# Swapping side chains on a nanobody against ferredoxin

A phenylalanine sits on a helix at the surface of this 2Fe-2S ferredoxin from Aphanothecaceae, a small electron carrier. Around it lie acidic side chains, a cysteine-bearing loop and a hydrophobic patch, and together they form the site our nanobody covers. Every structure and binding effect here comes from computation, with nothing measured at the bench.

Target sequence: MSRTPKIDETFSVTLINEKRDLDKTILVSEREIILDIAEQEQLKLPYSCRAGACIDCLGKVVKGQVDQSEKALEFLKPDELKAGYVLLCACSPRSDCVIETHQAEELFGED

Starting nanobody: EVQLVESGGGLVQAGGSLRLSCAASGFTISDYYGTWYRQAPGKEREWVAAINSDGNTGYADSVKGRFTISRDNSKNTVYLQMNSLKPEDTAVYYCNVVDLSLSGRVRMYWGQGTQVTVSS

Predicted complex (target, then binder):
């Protein structure tokens, strides 16, 4: 193939949450928003603002790399970003990754 | 003792204003994310507004331009100023705070709620 247009890389994004029996791998390109693709795959992930201005869609990257919007990077604290916290409504993968979901809602089941 | 307590609710006529307070005791709220939710009878809980520790905010479309979330860390309190109230704003308003920074452990507290009733 002498001339191939640049193609966005597509990565495996594995979404896990043990309490919710979630272990699902979706294919997300480097330009797509993880939450958007999860919804297209019929996954019911929490969200509210969809603009990187709240923590309802909070996830935590266990493996791999994502790129987050400027708004999301300003909303989360630097040490939380370093710990792997992401706003799923405002991020895209930059590698195959494993992400724990429902990080804000994990405590909602406590009495 | 650790507590998060909402106050400031009540009965108000449409077009009126209320200011809700969410006061923390037994812990310091300054590093917490603050969120207001509301729930009307028979409906699911609805996100209203959020604020981070630096004062960056977000709002639901239904309240944008009418409600303002704020914080005063010297008073250990998160506020919700509600202007131009409508009957559809009638609900129990809940304050929620989350700290993500402690040893990778999420800490979340809920208040017991404060009733807001808007009459026409």
């Amino acid at each position: 193939m002498s001339r191939t247009p640049k193609i966005d890389e597509t990565f495996s994004v594995t979404l896990i949450n043990e309490k919710r029996d979630l272990d699902k791998t979706i294919l997300v390109s480097e330009r797509e928003i993880i939450l958007d693709i999860a919804e297209q795959e019929q996954l019911k992930l929490p969200y509210s603002c969809r603009a990187g201005a709240c923590i309802d869609c909070l996830g935590k990257v266990v493996k791999g790399q994502v790129d987050q919007s400027e708004k999301a990077l300003e909303f989360l604290k630097p040490d939380e970003l370093k710990a792997g916290y992401v706003l799923l409504c405002a991020c895209s993968p930059r590698s195959d990754c494993v992400i724990e979901t429902h990080q804000a809602e994990e405590l909602f089941g406590e009495d | 003792e650790v507590q998060l307590v909402e106050s400031g609710g009540g009965l108000v006529q449409a077009g009126g204003s209320l200011r809700l307070s969410c006061a923390a005791s037994g812990f310091t709220i300054s590093d917490y994310y603050g969120t207001w939710y509301r729930q009307a009878p028979g409906k699911e809980r609805e996100w209203v507004a959020a604020i981070n520790s630096d004062g960056n905010t977000g709002y639901a479309d239904s309240v944008k331009g009418r409600f303002t979330i704020s914080r005063d860390n010297s008073k250990n309190t998160v506020y919700l100023q509600m202007n131009s109230l409508k009957p559809e704003d009638t609900a129990v308003y809940y304050c929620n705070v989350v700290d993500l920074s402690l040893s990778g452990r999420v800490r979340m507290y809920w208040g017991q709620g404060t009733q807001v009733t808007v009459s026409s």

Residues are numbered sequentially along each chain, without an antibody numbering scheme. The phenylalanine is the target's F75, and the binder meets it with Y33 from CDR1 and N52 and N56 from CDR2. Binder framework residues Y37 and W47 lie along the cysteine-bearing loop, while CDR3 reaches the target's L58, E80, Y85 and C-terminal tail.

Each swap changes the binder. Each mutant is built from and compared with the current lead, initially the starting nanobody.

## G58->S/D99->N/L100->I/V106->I

This mutant is a poorer predicted binder, so the starting design stays. In CDR2, S58 adds a hydrogen bond to the backbone of target A53. In CDR3, N99 removes a negative charge near target E80, I100 keeps the leucine's partners, and I106 reaches target Q103 and L107. Binder N56 loses its contact with target F75, but most of the changes look helpful, and the contacts don't explain the decline.

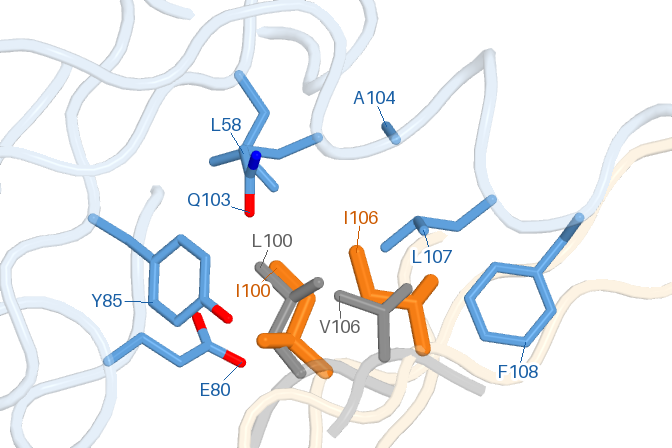
L100->I and V106->I near target L58, E80, Y85, Q103 and L107, with old side chains in gray, new ones in orange and target residues in blue. These views use one predicted model apiece and draw its polar contacts as dashes; the description keeps to bonds found in a majority of the models.

## L100->K

Lysine here makes a far poorer predicted binder, with no reliable docked position. The CDR3 leucine rests against target L58, E80 and Y85. Although lysine could in principle pair with E80, the spot probably needs a compact hydrophobic group more than a charge.

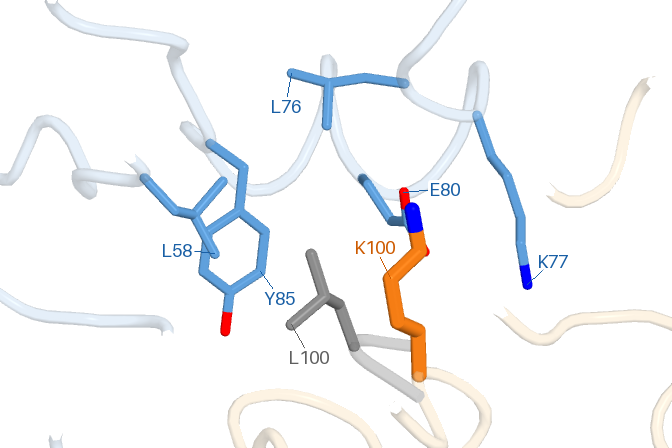
L100->K laid onto the earlier pose, beside target L58, E80 and Y85.

## R105->H

This CDR3 swap gives a better predicted binder, which becomes the current lead. Neither arginine nor histidine holds a steady contact with the target. Nearby, binder L102 gains contact with target D79 and binder M108 with target E106, so the effect may be indirect, through the shape of the loop.

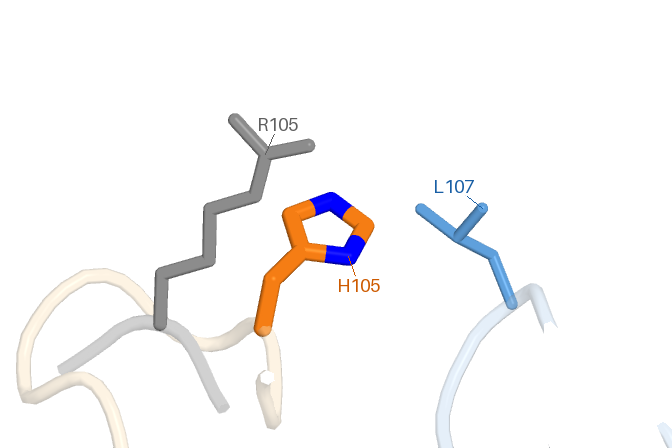
R105->H, with target L107.

## Y32->K/N56->R/T57->G/M108->I

The mutant is a better predicted binder, and all four swaps join H105 in the current lead. In CDR2, R56 forms a salt bridge with target E74, which the asparagine only grazed. In CDR3, I108 lies along target A104, E105 and E106, where methionine met just E106. K32 has no steady target contact, and G57 only skims the surface.

Elsewhere, binder V106 settles against target Y85 and Q103, while binder D99 gives up a salt bridge with target K77. No single swap can take the credit.

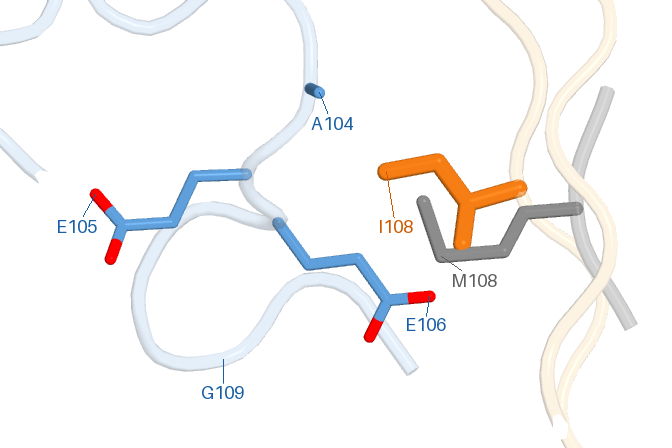
M108->I against target A104, E105 and E106.

## G58->F/L102->F/G104->S/I108->V

The result is a far poorer predicted binder, sitting in a shifted pose. F58 spreads over target A53, K71 and F75, but F102 loses the leucine's contacts with target D79 and E80. S104 finds no steady partner, and V108 lets go of target E105.

Despite some new contacts, binder D31 and S101 lose their backbone hydrogen bonds, and binder A50 leaves target C54. The new rings may be pushing the nanobody out of place.

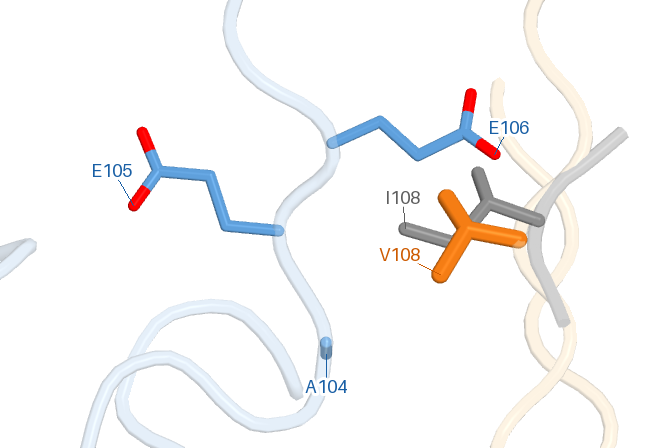
I108->V beside target A104, E105 and E106.

## R56->L/L100->M/S101->F/I108->S

Together these make a poorer predicted binder. L56 trades the salt bridge for nonpolar contact with target E74 and F75. M100 keeps the leucine's neighbors, and F101 preserves the backbone bond to target Y85. S108 leaves target A104 and E105, instead bonding to the E106 backbone and touching L107.

Binder V106 also loses target Y85 and Q103, and binder Y37 no longer presses against target D56. Looser packing is a plausible cause, though it can't be assigned to one swap.

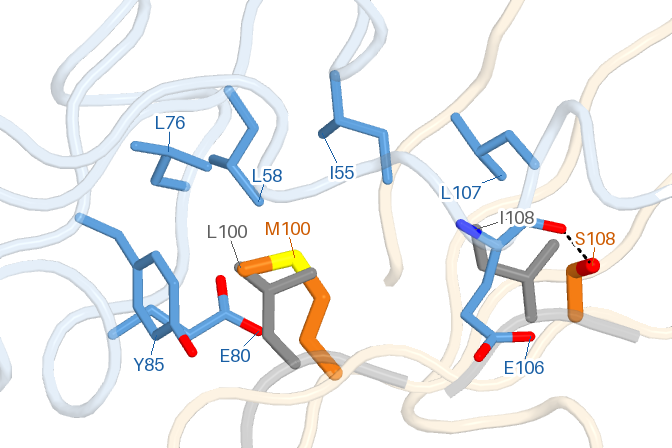
L100->M and I108->S, with target L58, E80, Y85, E106 and L107.

## R56->N

Restoring the original asparagine leaves predicted binding about the same, and the current lead keeps R56. The salt bridge to target E74 disappears, and N56 only brushes F75. That bridge therefore seems to contribute little, perhaps because water competes well for the charges.

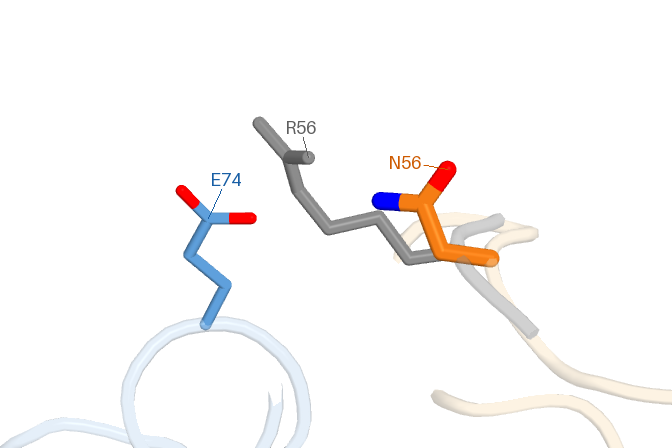
R56->N next to target E74.

## D31->N/Y33->D/I51->M/I108->Y

This combination is a far poorer predicted binder and has no dependable pose. In the current lead, Y33 lies against target I55, F75, L76 and E80, and hydrogen bonds to E80 and the K77 backbone. Aspartate removes the ring and would put a negative charge near E80.

That makes it a likely culprit, but the other swaps cloud the picture. D31 bonds to target K77, I108 lies along the target's tail, and I51 has only a glancing contact with F75.

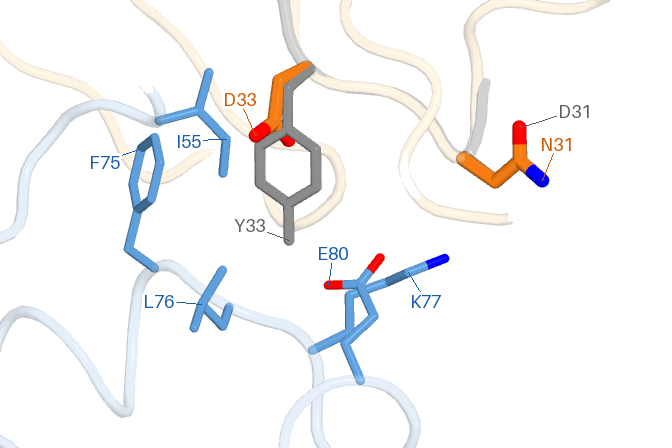
Y33->D and D31->N laid onto the earlier pose, near target I55, F75, K77 and E80.

## Y33->K

On its own, this swap yields a far poorer predicted binder. Lysine forms a salt bridge with target E80 and both touches and hydrogen bonds to F75, but it loses I55 and L76. The pose shifts, separating binder A50 from target C54 and binder L100 from target L58. A complementary charge apparently cannot replace the tyrosine's broad ring and hydroxyl.

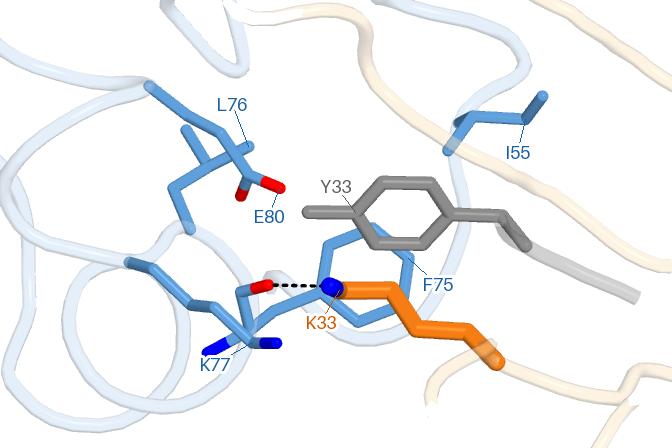
Y33->K among target I55, F75, L76, K77 and E80.

## D31->Q

The mutant is neither a better nor a poorer predicted binder, so D31 stays. Glutamine keeps this CDR1 position's backbone hydrogen bond to target K77 and adds further bonding and packing with the same lysine. The extra contact brings no clear predicted gain.

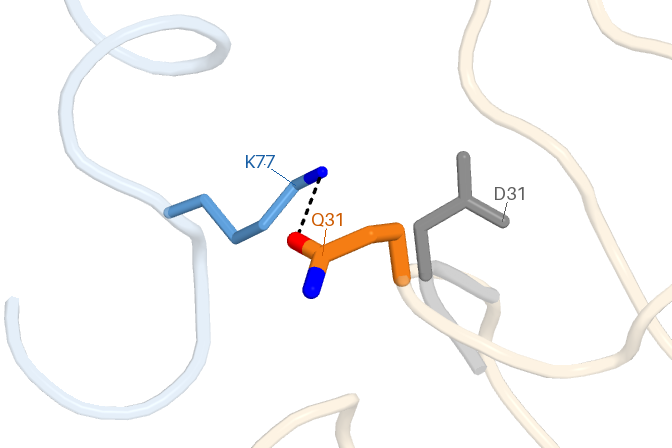
D31->Q beside target K77.

## L102->N

Predicted binding is essentially unchanged, and the current lead stands. The leucine leans on target D79 and E80, whereas asparagine has no steady partner. Binder S101 also loses its backbone bond to target Y85. Both interactions seem dispensable in this setting.

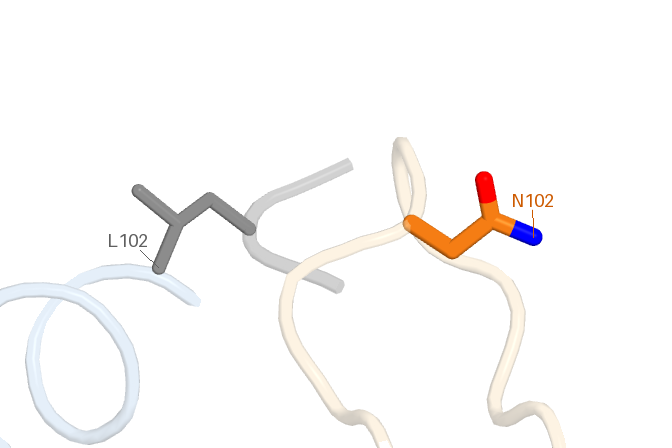
L102->N, with the old binder laid onto the new pose and no target residue close enough to draw.

## Y33->M/T35->E/G58->L/S101->W

These swaps produce a far poorer predicted binder that cannot be placed with confidence. Methionine is hydrophobic but lacks the ring and hydroxyl of Y33. E35 introduces a charge where threonine grazed target I55, while L58 and W101 add bulk near target A53 and Y85, respectively. Any of these could contribute.

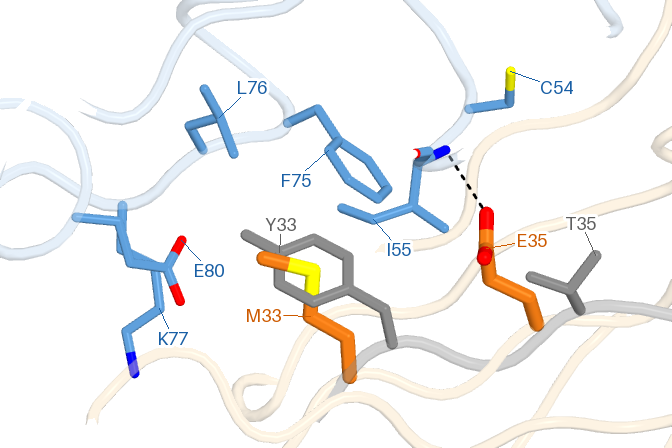
Y33->M and T35->E, with target C54, I55, F75 and E80.

## Y33->E/G57->S/G58->L/I108->E

Here too the mutant is a far poorer predicted binder with no trustworthy pose. E33 would face target E80, and E108 would sit by target E105 and E106, so charge repulsion is plausible at both positions. S57 and L58 also replace two CDR2 glycines near target A53, possibly restricting the backbone.

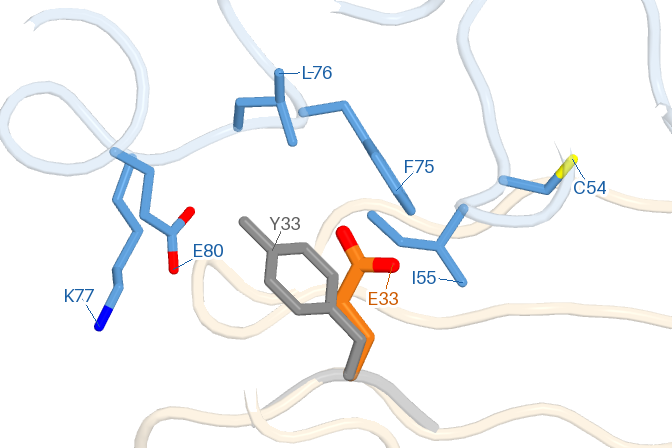
Y33->E laid onto the earlier pose, near target I55, F75, K77 and E80.

## L100->F

Phenylalanine makes a far poorer predicted binder. It still meets target L58, E80 and Y85, but loses I55. Binder S101 and V106 both lose their hold on target Y85, and binder Y37 stops packing against target D56. Hydrophobicity alone is evidently not enough here: the larger, rigid ring probably displaces its neighbors.

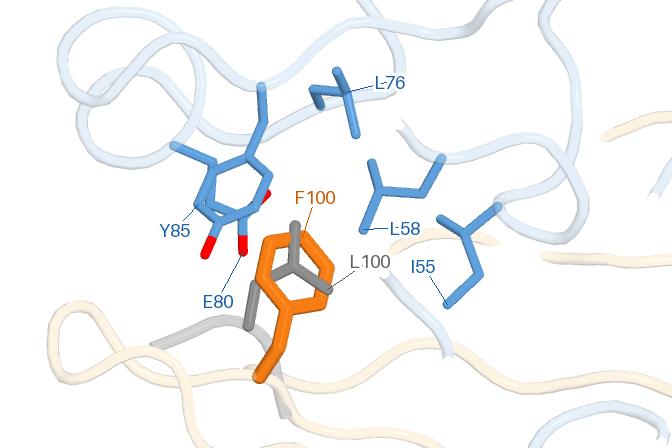
L100->F among target I55, L58, E80 and Y85.

## A50->F

This CDR2 mutant is a far poorer predicted binder, and no convincing complex emerges. The alanine's methyl group sits directly against target C54, where there is probably no room for a ring.

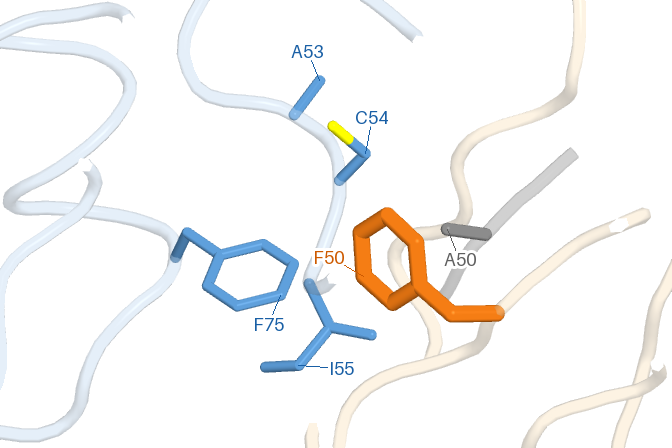
A50->F near target A53, C54, I55 and F75.

## V98->A

Trimming this CDR3 side chain gives a better predicted binder, and A98 is carried into the current lead. Valine presses against target I55, while alanine only grazes it. Less contact does not itself explain a gain, though the smaller residue may relieve crowding.

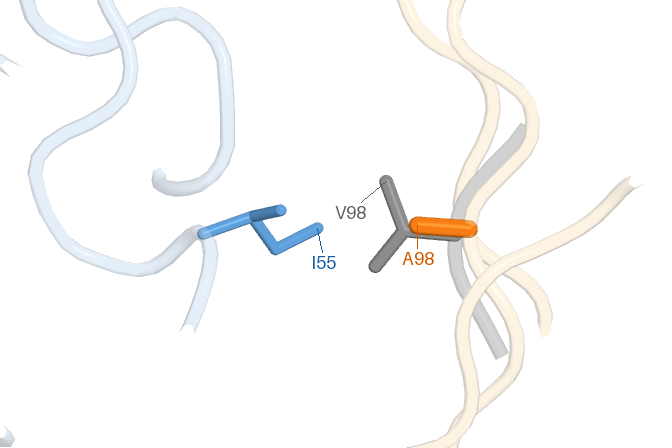
V98->A next to target I55.

## N52->D

The swap leaves a far poorer predicted binder and is not kept. Aspartate still touches target F75 but loses the hydrogen bond to its backbone, and binder R56 parts from target E74. Since losing that salt bridge cost little before, the likelier cause is exchanging a hydrogen bond donor for a negative charge on an acidic surface.

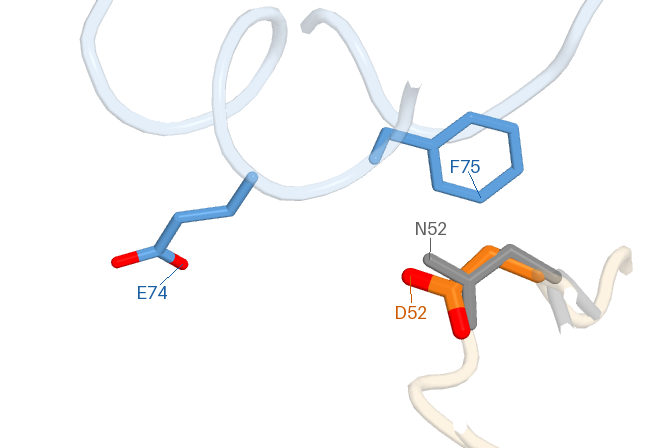
N52->D beside target E74 and F75.

## The final design

The best design overall carries Y32->K/N56->R/T57->G/V98->A/R105->H/M108->I. It is a far better predicted binder than the starting nanobody, with a confidently modelled interface.

Final nanobody: EVQLVESGGGLVQAGGSLRLSCAASGFTISDKYGTWYRQAPGKEREWVAAINSDGRGGYADSVKGRFTISRDNSKNTVYLQMNSLKPEDTAVYYCNVADLSLSGHVRIYWGQGTQVTVSS

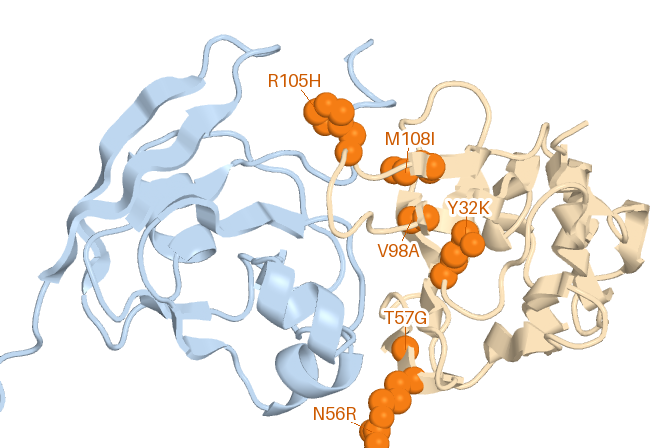
The final complex, with the target in pale blue, the binder in pale orange and side chains that differ from the start as orange spheres.

## What this target wants

The predictions favor a core of three binder residues. Tyrosine at 33 covers target I55, F75 and L76 while bonding to E80. Asparagine at 52 offers a neutral hydrogen bond to the target's F75 backbone. Leucine at 100 fits against target L58, E80 and Y85, where lysine and phenylalanine both fare badly.

Around that core, the predictions favor alanine at binder positions 50 and 98, facing target C54 and I55, and histidine over arginine at binder 105. Binder Y37 and W47 line the cysteine-bearing loop, though neither was varied. Isoleucine at binder 108 and glycine at 58 are reasonable choices, but were tested only alongside other swaps. Binder positions 31, 56 and 102 each tolerate a neutral amide.

The modelling argues against extra bulk at tight spots, new negative charges facing the target's acidic residues, and giving up core packing to gain a salt bridge.